Researcher: The target is a PRD domain-containing protein from Anaerostipes hadrus: MNQITELINTVLQIVRIHFKIDLNEESISYERFLTHLKFFAARVFDHMEYKDTMQEIYKVMVEQNENAFSGVKKIAEYIKKQYNYKLTIDEQLYLLIHIKRILDEQTK

The starting minibinder is: HPLSGEEQATLALLKKLLAQLDNYLYDIFRLRYYIGFNGKKAADPKTPDKGYHQRRYDENKAEHAETLAKHDAVFAEYKAAA

Co-folded model of the target and the binder:
């Protein structure tokens, strides 16, 4: 569990630093992102192989959300370097969706 | 040189479709998590009330299939309009 907690906290800090934002820890978007990160961290340490199914829509969503994707890339770099785990396309897409929602809340 | 009325309508449609796709993708990934969770619980010999987890698994799979079909239809519409 210490590795899971470290991964989650580092990812949250990457988001804070990269986008220069304060995360609203009382928001639904933050709660959902944190829940996703707990599941995501468990999969990273489990090393389970997952089949990518969303390659075409992934390309569209990356193109439409380049700023949010820049944060996904930073997270992917950290996880590859620290844990030798390559995020799948579907995992990157799910992170992108969460980060986009967090960023959208910052402009309201 | 400003966008024509037709170009503005196309952009509005694409934005609407992308918002729908975002929501379907969120639900698809959420359902995949619960399919995995309930599937593991139902398969574990030590799980209390395995019948509950089997029912949830079956329900999650059905909802996932329906949501994916809706997503794919909207994505086909997006590709045709883009």
């Amino acid at each position: 569990m210490n590795q899971i907690t470290e991964l989650i906290n580092t990812v949250l800090q990457i988001v804070r630093i990269h986008f220069k934002i304060d995360l609203n820890e009382e928001s639904i978007s933050y709660e959902r992102f944190l829940t996703h990160l707990k599941f995501f961290a468990a999969r990273v340490f489990d090393h389970m192989e997952y089949k990518d199914t969303m390659q075409e829509i992934y390309k569209v969503m990356v193109e439409q959300n380049e700023n949010a994707f820049s944060g996904v890339k930073k997270i992917a770099e950290y996880i590859k370097k620290q844990y030798n785990y390559k995020l799948t396309i579907d995992e990157q897409l799910y992170l992108l969706i969460h980060i986009k929602r967090i960023l959208d809340e910052q402009t309201k | 040189h400003p966008l024509s009325g037709e170009e503005q309508a196309t952009l509005a449609l694409l934005k609407k479709l992308l918002a729908q796709l975002d929501n379907y993708l969120y639900d698809i990934f959420r359902l995949r998590y619960y399919i995995g969770f309930n599937g593991k619980k139902a398969a574990d010999p030590k799980t209390p009330d395995k019948g509950y987890h089997q029912r949830r698994y079956d329900e999650n799979k059905a909802e996932h299939a329906e949501t994916l079909a809706k997503h794919d239809a909207v994505f086909a519409e997006y590709k045709a309009a883009a």

Modeller: All structures and outcomes here are computed predictions, not measurements.

Researcher: Tighter or looser binding after changing binder Tyr33 to Met?

Modeller: Tighter, as predicted, so this becomes the baseline. In the binder's first helix, Tyr33 rests against target Phe39. Met keeps that contact and adds target Tyr94, while binder Phe37 now meets Phe39 too. A flexible chain may fit between these rings more easily.

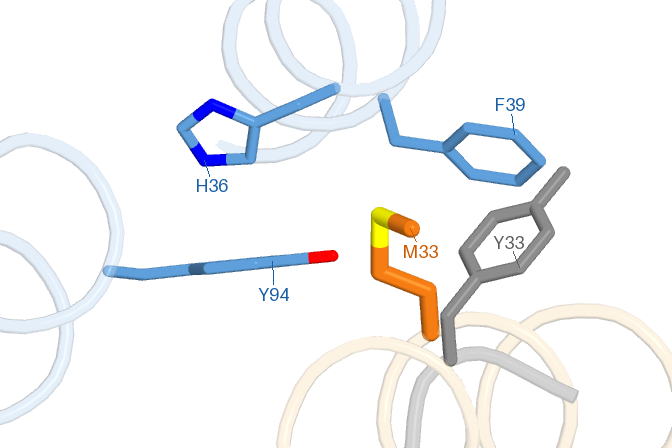
Binder Tyr33 to Met near target His36, Phe39 and Tyr94, with the old side chain gray, the new one orange and target residues blue. Each close-up shows one of several predicted models, with close polar atoms joined by dashes; the description keeps to bonds found in a majority of the models.

Researcher: Is binder Tyr26 to Phe an upgrade?

Modeller: No, more of a predicted sidegrade, and the baseline stays. This first-helix ring still meets target Arg32, His98 and Arg101 but leaves Ile97, with some packing shifts elsewhere. The hydroxyl appears dispensable.

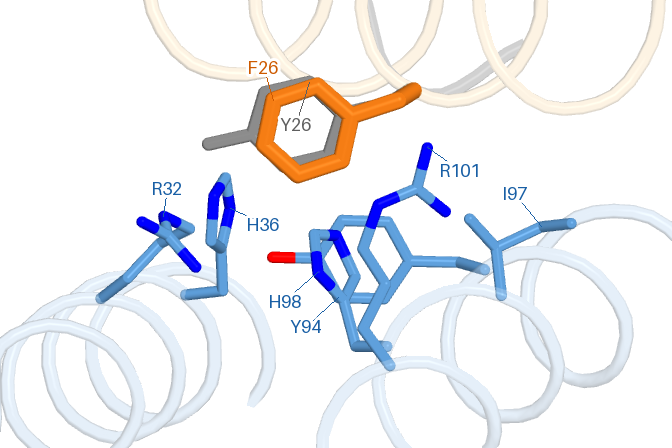
Binder Tyr26 to Phe, with target Arg32, Ile97, His98 and Arg101.

Researcher: Describe the change in predicted affinity from binder Lys15 to Arg.

Modeller: Predicted affinity holds steady, so Lys stays. Both side chains are positive, and neither makes lasting target contact from this first-helix position.

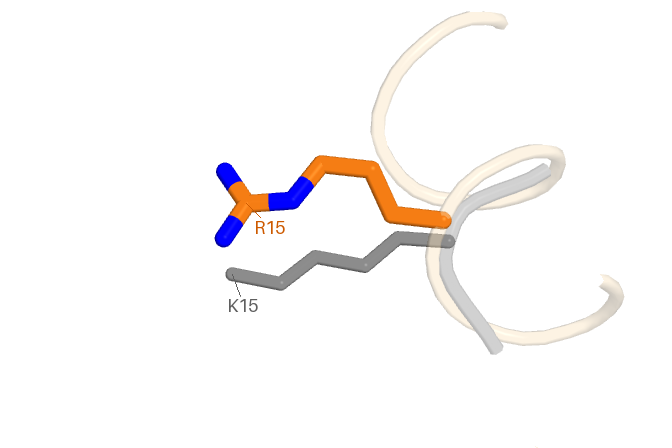
Binder Lys15 to Arg, with no target residue close enough to draw.

Researcher: Does binder Pro2 to Asn give the target a stronger partner?

Modeller: No, an equivalent one in the predictions, so Pro stays. Neither residue engages the target from this loop. Packing between binder Lys79 and target Glu56 drops away without evident cost.

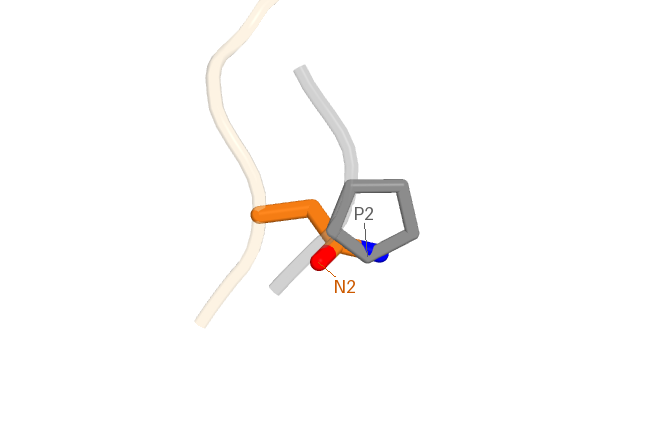
Binder Pro2 to Asn, with no target residue near enough to show.

Researcher: Does binder Lys79 to Pro improve or worsen binding?

Modeller: It greatly worsens predicted binding. Lys79, in the second helix, lies against target Glu56 and forms a salt bridge with it. The variant cannot be placed reliably on the target. Proline removes the charge and tends to disrupt helices, and either could matter.

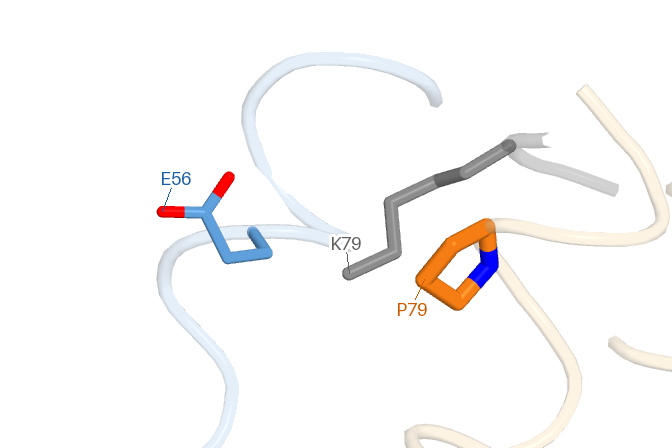
Binder Lys79 to Pro, with target Glu56.

Researcher: Do Tyr34 to Phe, Phe37 to Ile and Lys79 to Leu together make the binder stickier?

Modeller: No, it is predicted to be far less sticky, with no dependable bound arrangement. In the baseline, first-helix Tyr34 grazes target Phe39, Phe37 leans on it, and Lys79 pairs with target Glu56. Leucine cannot form that salt bridge, but no replacement can be blamed individually.

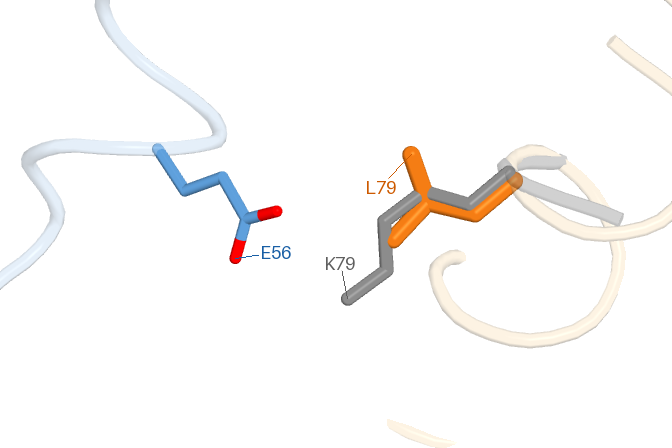
Binder Lys79 to Leu beside target Glu56, with the variant laid onto the baseline's pose.

Researcher: Tighter or looser after binder Leu21 to Trp?

Modeller: Much looser, by prediction. Leu21, in the first helix, only brushes target Ile57, and with Trp the binder's placement becomes uncertain. The bulky indole may not fit, although the contacts cannot establish that.

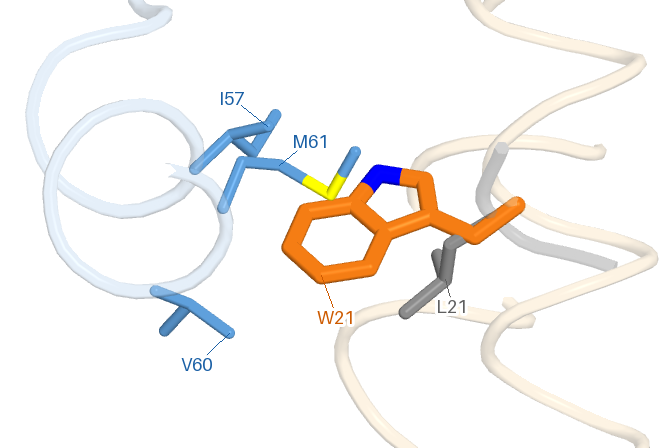
Binder Leu21 to Trp, with target Ile57, Val60 and Met61.

Researcher: Is combining binder Leu17 to Tyr, Met33 to Tyr and Tyr34 to Met an upgrade?

Modeller: No, a large predicted downgrade, leaving no trustworthy complex. In the baseline's first helix, Leu17 has no stable target contact, Met33 meets target Phe39 and Tyr94, and Tyr34 skims Phe39. Restoring Tyr33 undoes an earlier gain, but its share of this loss is unknown.

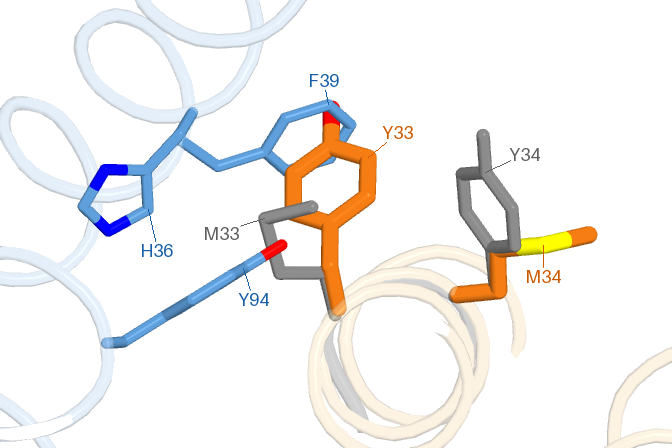
Binder Met33 to Tyr and Tyr34 to Met, overlaid on the baseline's pose, with target His36, Phe39 and Tyr94.

Researcher: How does predicted affinity change with binder Leu18 to Met?

Modeller: Predicted affinity falls. This first-helix position trades contact with target Gln64 for Met61, while binder Asp22 loses its packing against Met61. The longer chain may disturb its neighbours' fit.

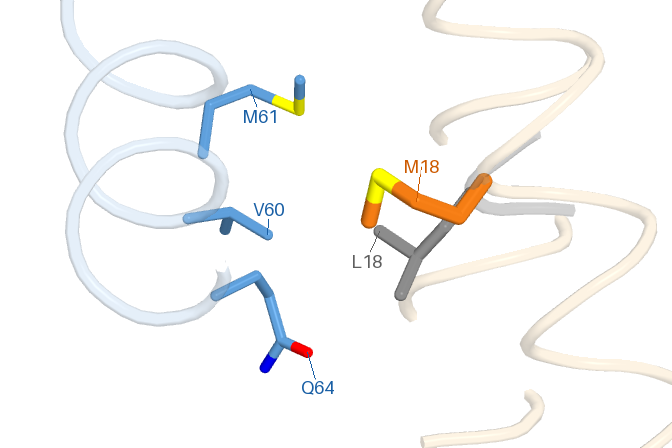
Binder Leu18 to Met, with target Val60, Met61 and Gln64.

Researcher: Do binder Leu18 to Phe, Ile28 to Val and Lys79 to Arg give the target a stronger partner?

Modeller: No, a far weaker one, as modelled. Phe18 keeps target Gln64 and adds Met61, first-helix Val28 keeps target Met54, and Arg79 retains the salt bridge to target Glu56 but not the packing. Binder Asp22, Leu25 and Phe29 lose contact with target Met61, Ile57 and Ile97, respectively. The replacements together may unsettle the first helix.

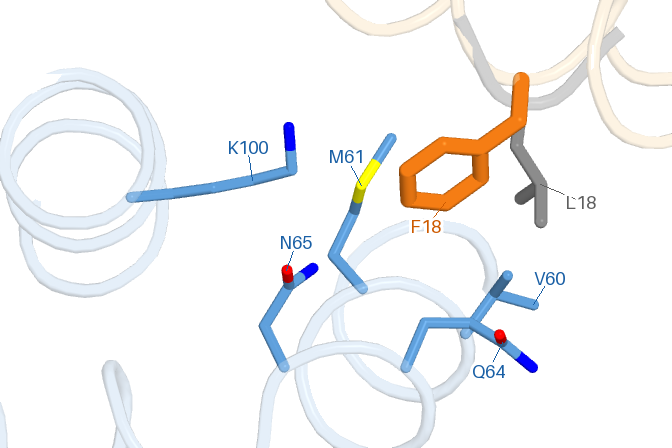
Binder Leu18 to Phe, with target Val60, Met61, Gln64, Asn65 and Lys100.

Researcher: Does binder Phe37 to Ala improve or worsen binding?

Modeller: Neither; the prediction looks neutral, and Phe stays. Alanine hardly reaches target Phe39, where the ring sits in the baseline, suggesting that this aromatic contact contributes little.

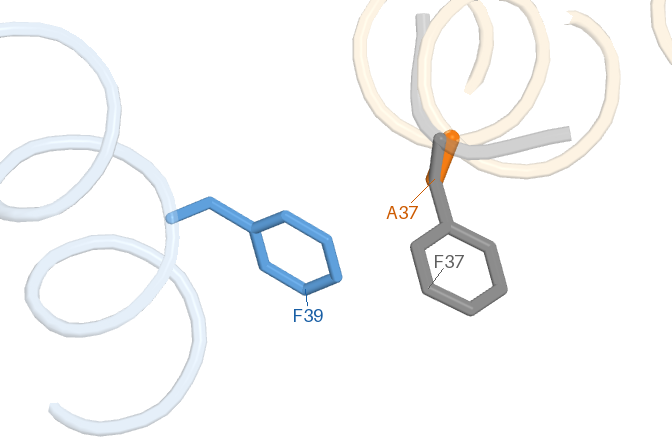
Binder Phe37 to Ala, with target Phe39.

Researcher: Do Gly5 to Pro, Tyr26 to Met and Lys61 to Ser make the binder stickier?

Modeller: No, about equally sticky in the predictions, so the baseline stands. Positions 5 and 61, in the first and second helices, have no lasting target contact before or after. Met26 keeps target Ile97, His98 and Arg101 but loses Arg32, and binder Asp22 slips off target Met61.

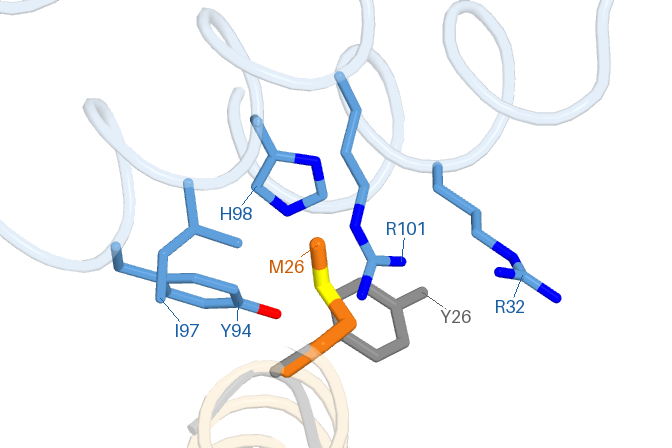
Binder Tyr26 to Met, with target Arg32, Ile97, His98 and Arg101.

Researcher: Tighter or looser after binder Lys15 to Arg, Tyr26 to Phe and Met33 to Asp?

Modeller: Tighter, as modelled, and all three enter the baseline. Arg15 stays off the target, and Phe26 keeps the tyrosine's contacts. Asp33 preserves packing with target Phe39 and Tyr94, adding a salt bridge to Arg43 and hydrogen bonds to Tyr50 and Tyr94. Binder Tyr34 also settles against target Phe39. The first two replacements are each neutral alone, which suggests the new polar contacts help, but Asp33 is not introduced separately, so the gain belongs to the combination.

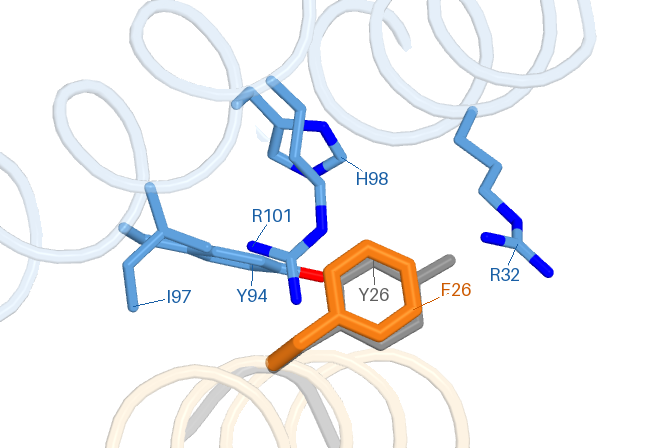
Binder Tyr26 to Phe, with target Arg32, Tyr94, Ile97, His98 and Arg101.

Researcher: Is binder Phe29 to Val an upgrade?

Modeller: Yes, a predicted upgrade, and the new baseline. In the first helix, Phe29 covers target Asp90, Leu93, Tyr94 and Ile97, whereas Val meets His36 and Tyr94. Binder Leu25 and Ile28 lose some packing, and binder Arg30 approaches the like-charged target Arg32. However, binder Arg32 gains a backbone hydrogen bond with target Tyr50 and a hydrogen bond to Tyr94. The smaller side chain may let these polar groups settle together, outweighing the losses.

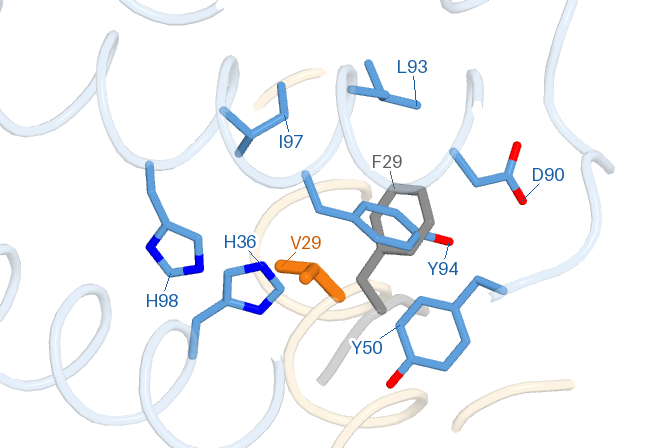
Binder Phe29 to Val, with target His36, Tyr50, Asp90, Leu93, Tyr94 and Ile97.

Researcher: Describe the change in predicted affinity from binder Asp33 to Glu.

Modeller: Predicted affinity falls. In this baseline, Asp33 touches target Phe39, hydrogen-bonds to His36 and Tyr50, and pairs with Arg43. Glu keeps His36 and Phe39 but loses Arg43 and Tyr50, and binder Arg32 also lets go of Tyr50. Since the charge is unchanged, the extra length probably misplaces the carboxylate.

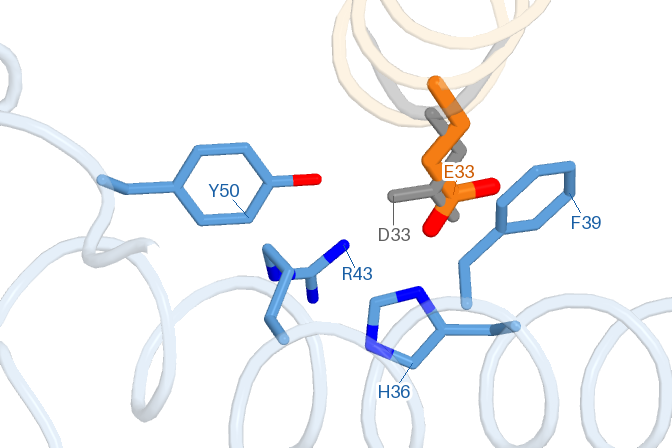
Binder Asp33 to Glu, with target His36, Phe39, Arg43 and Tyr50.

Researcher: Does binder Asp33 to Thr give the target a stronger partner?

Modeller: No, a much weaker one is predicted. Thr still touches target Phe39 but loses the links to His36, Arg43 and Tyr50, while binder Arg32 loses its hydrogen bond to the backbone of target Lys51. A short, branched, uncharged side chain apparently cannot sustain this network.

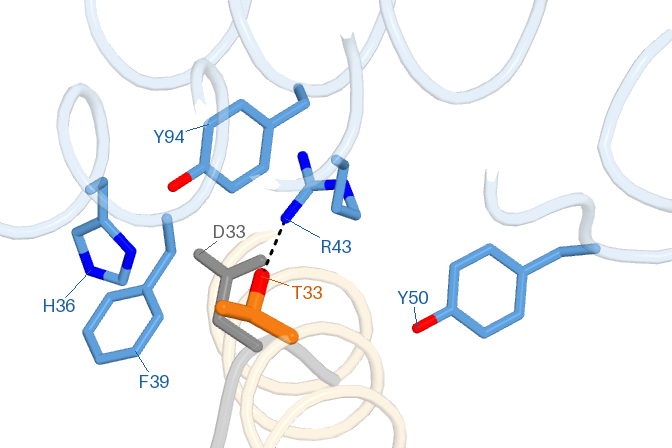
Binder Asp33 to Thr, with target His36, Phe39, Arg43, Tyr50 and Tyr94.

Researcher: Which design is best overall?

Modeller: The one carrying Lys15 to Arg, Tyr26 to Phe, Phe29 to Val and Tyr33 to Asp, predicted to bind far better than the start: HPLSGEEQATLALLRKLLAQLDNYLFDIVRLRDYIGFNGKKAADPKTPDKGYHQRRYDENKAEHAETLAKHDAVFAEYKAAA

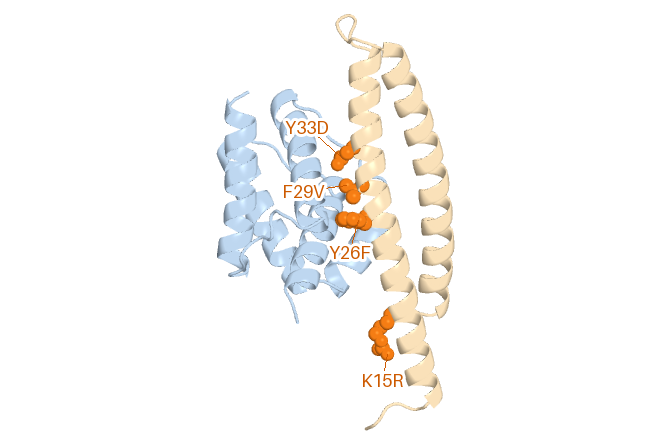
The whole final complex, with the target pale blue, the binder pale orange and side chains that differ from the start as orange spheres.

Researcher: What does this target want from a binder?

Modeller: The predictions favor Asp at binder position 33, facing target His36, Arg43 and Tyr50, with a compact Val at 29 and binder Arg32 reaching target Tyr50, Asp90 and Tyr94. Binder position 26 accepts Tyr, Phe or Met against target His98 and Arg101, while 37 needs no ring.

The modelled interface also rests on binder Asp22 pairing with target Lys100 and Arg101, and on hydrophobic packing by binder Leu25, Phe75 and Tyr78, though no variant replaces these. The predictions favor keeping binder Leu18, Leu21 and Lys79, the last opposite target Glu56. They argue against Met at 18, Trp at 21, Pro at 79, and exchanging Asp33 for the longer Glu or the uncharged Thr.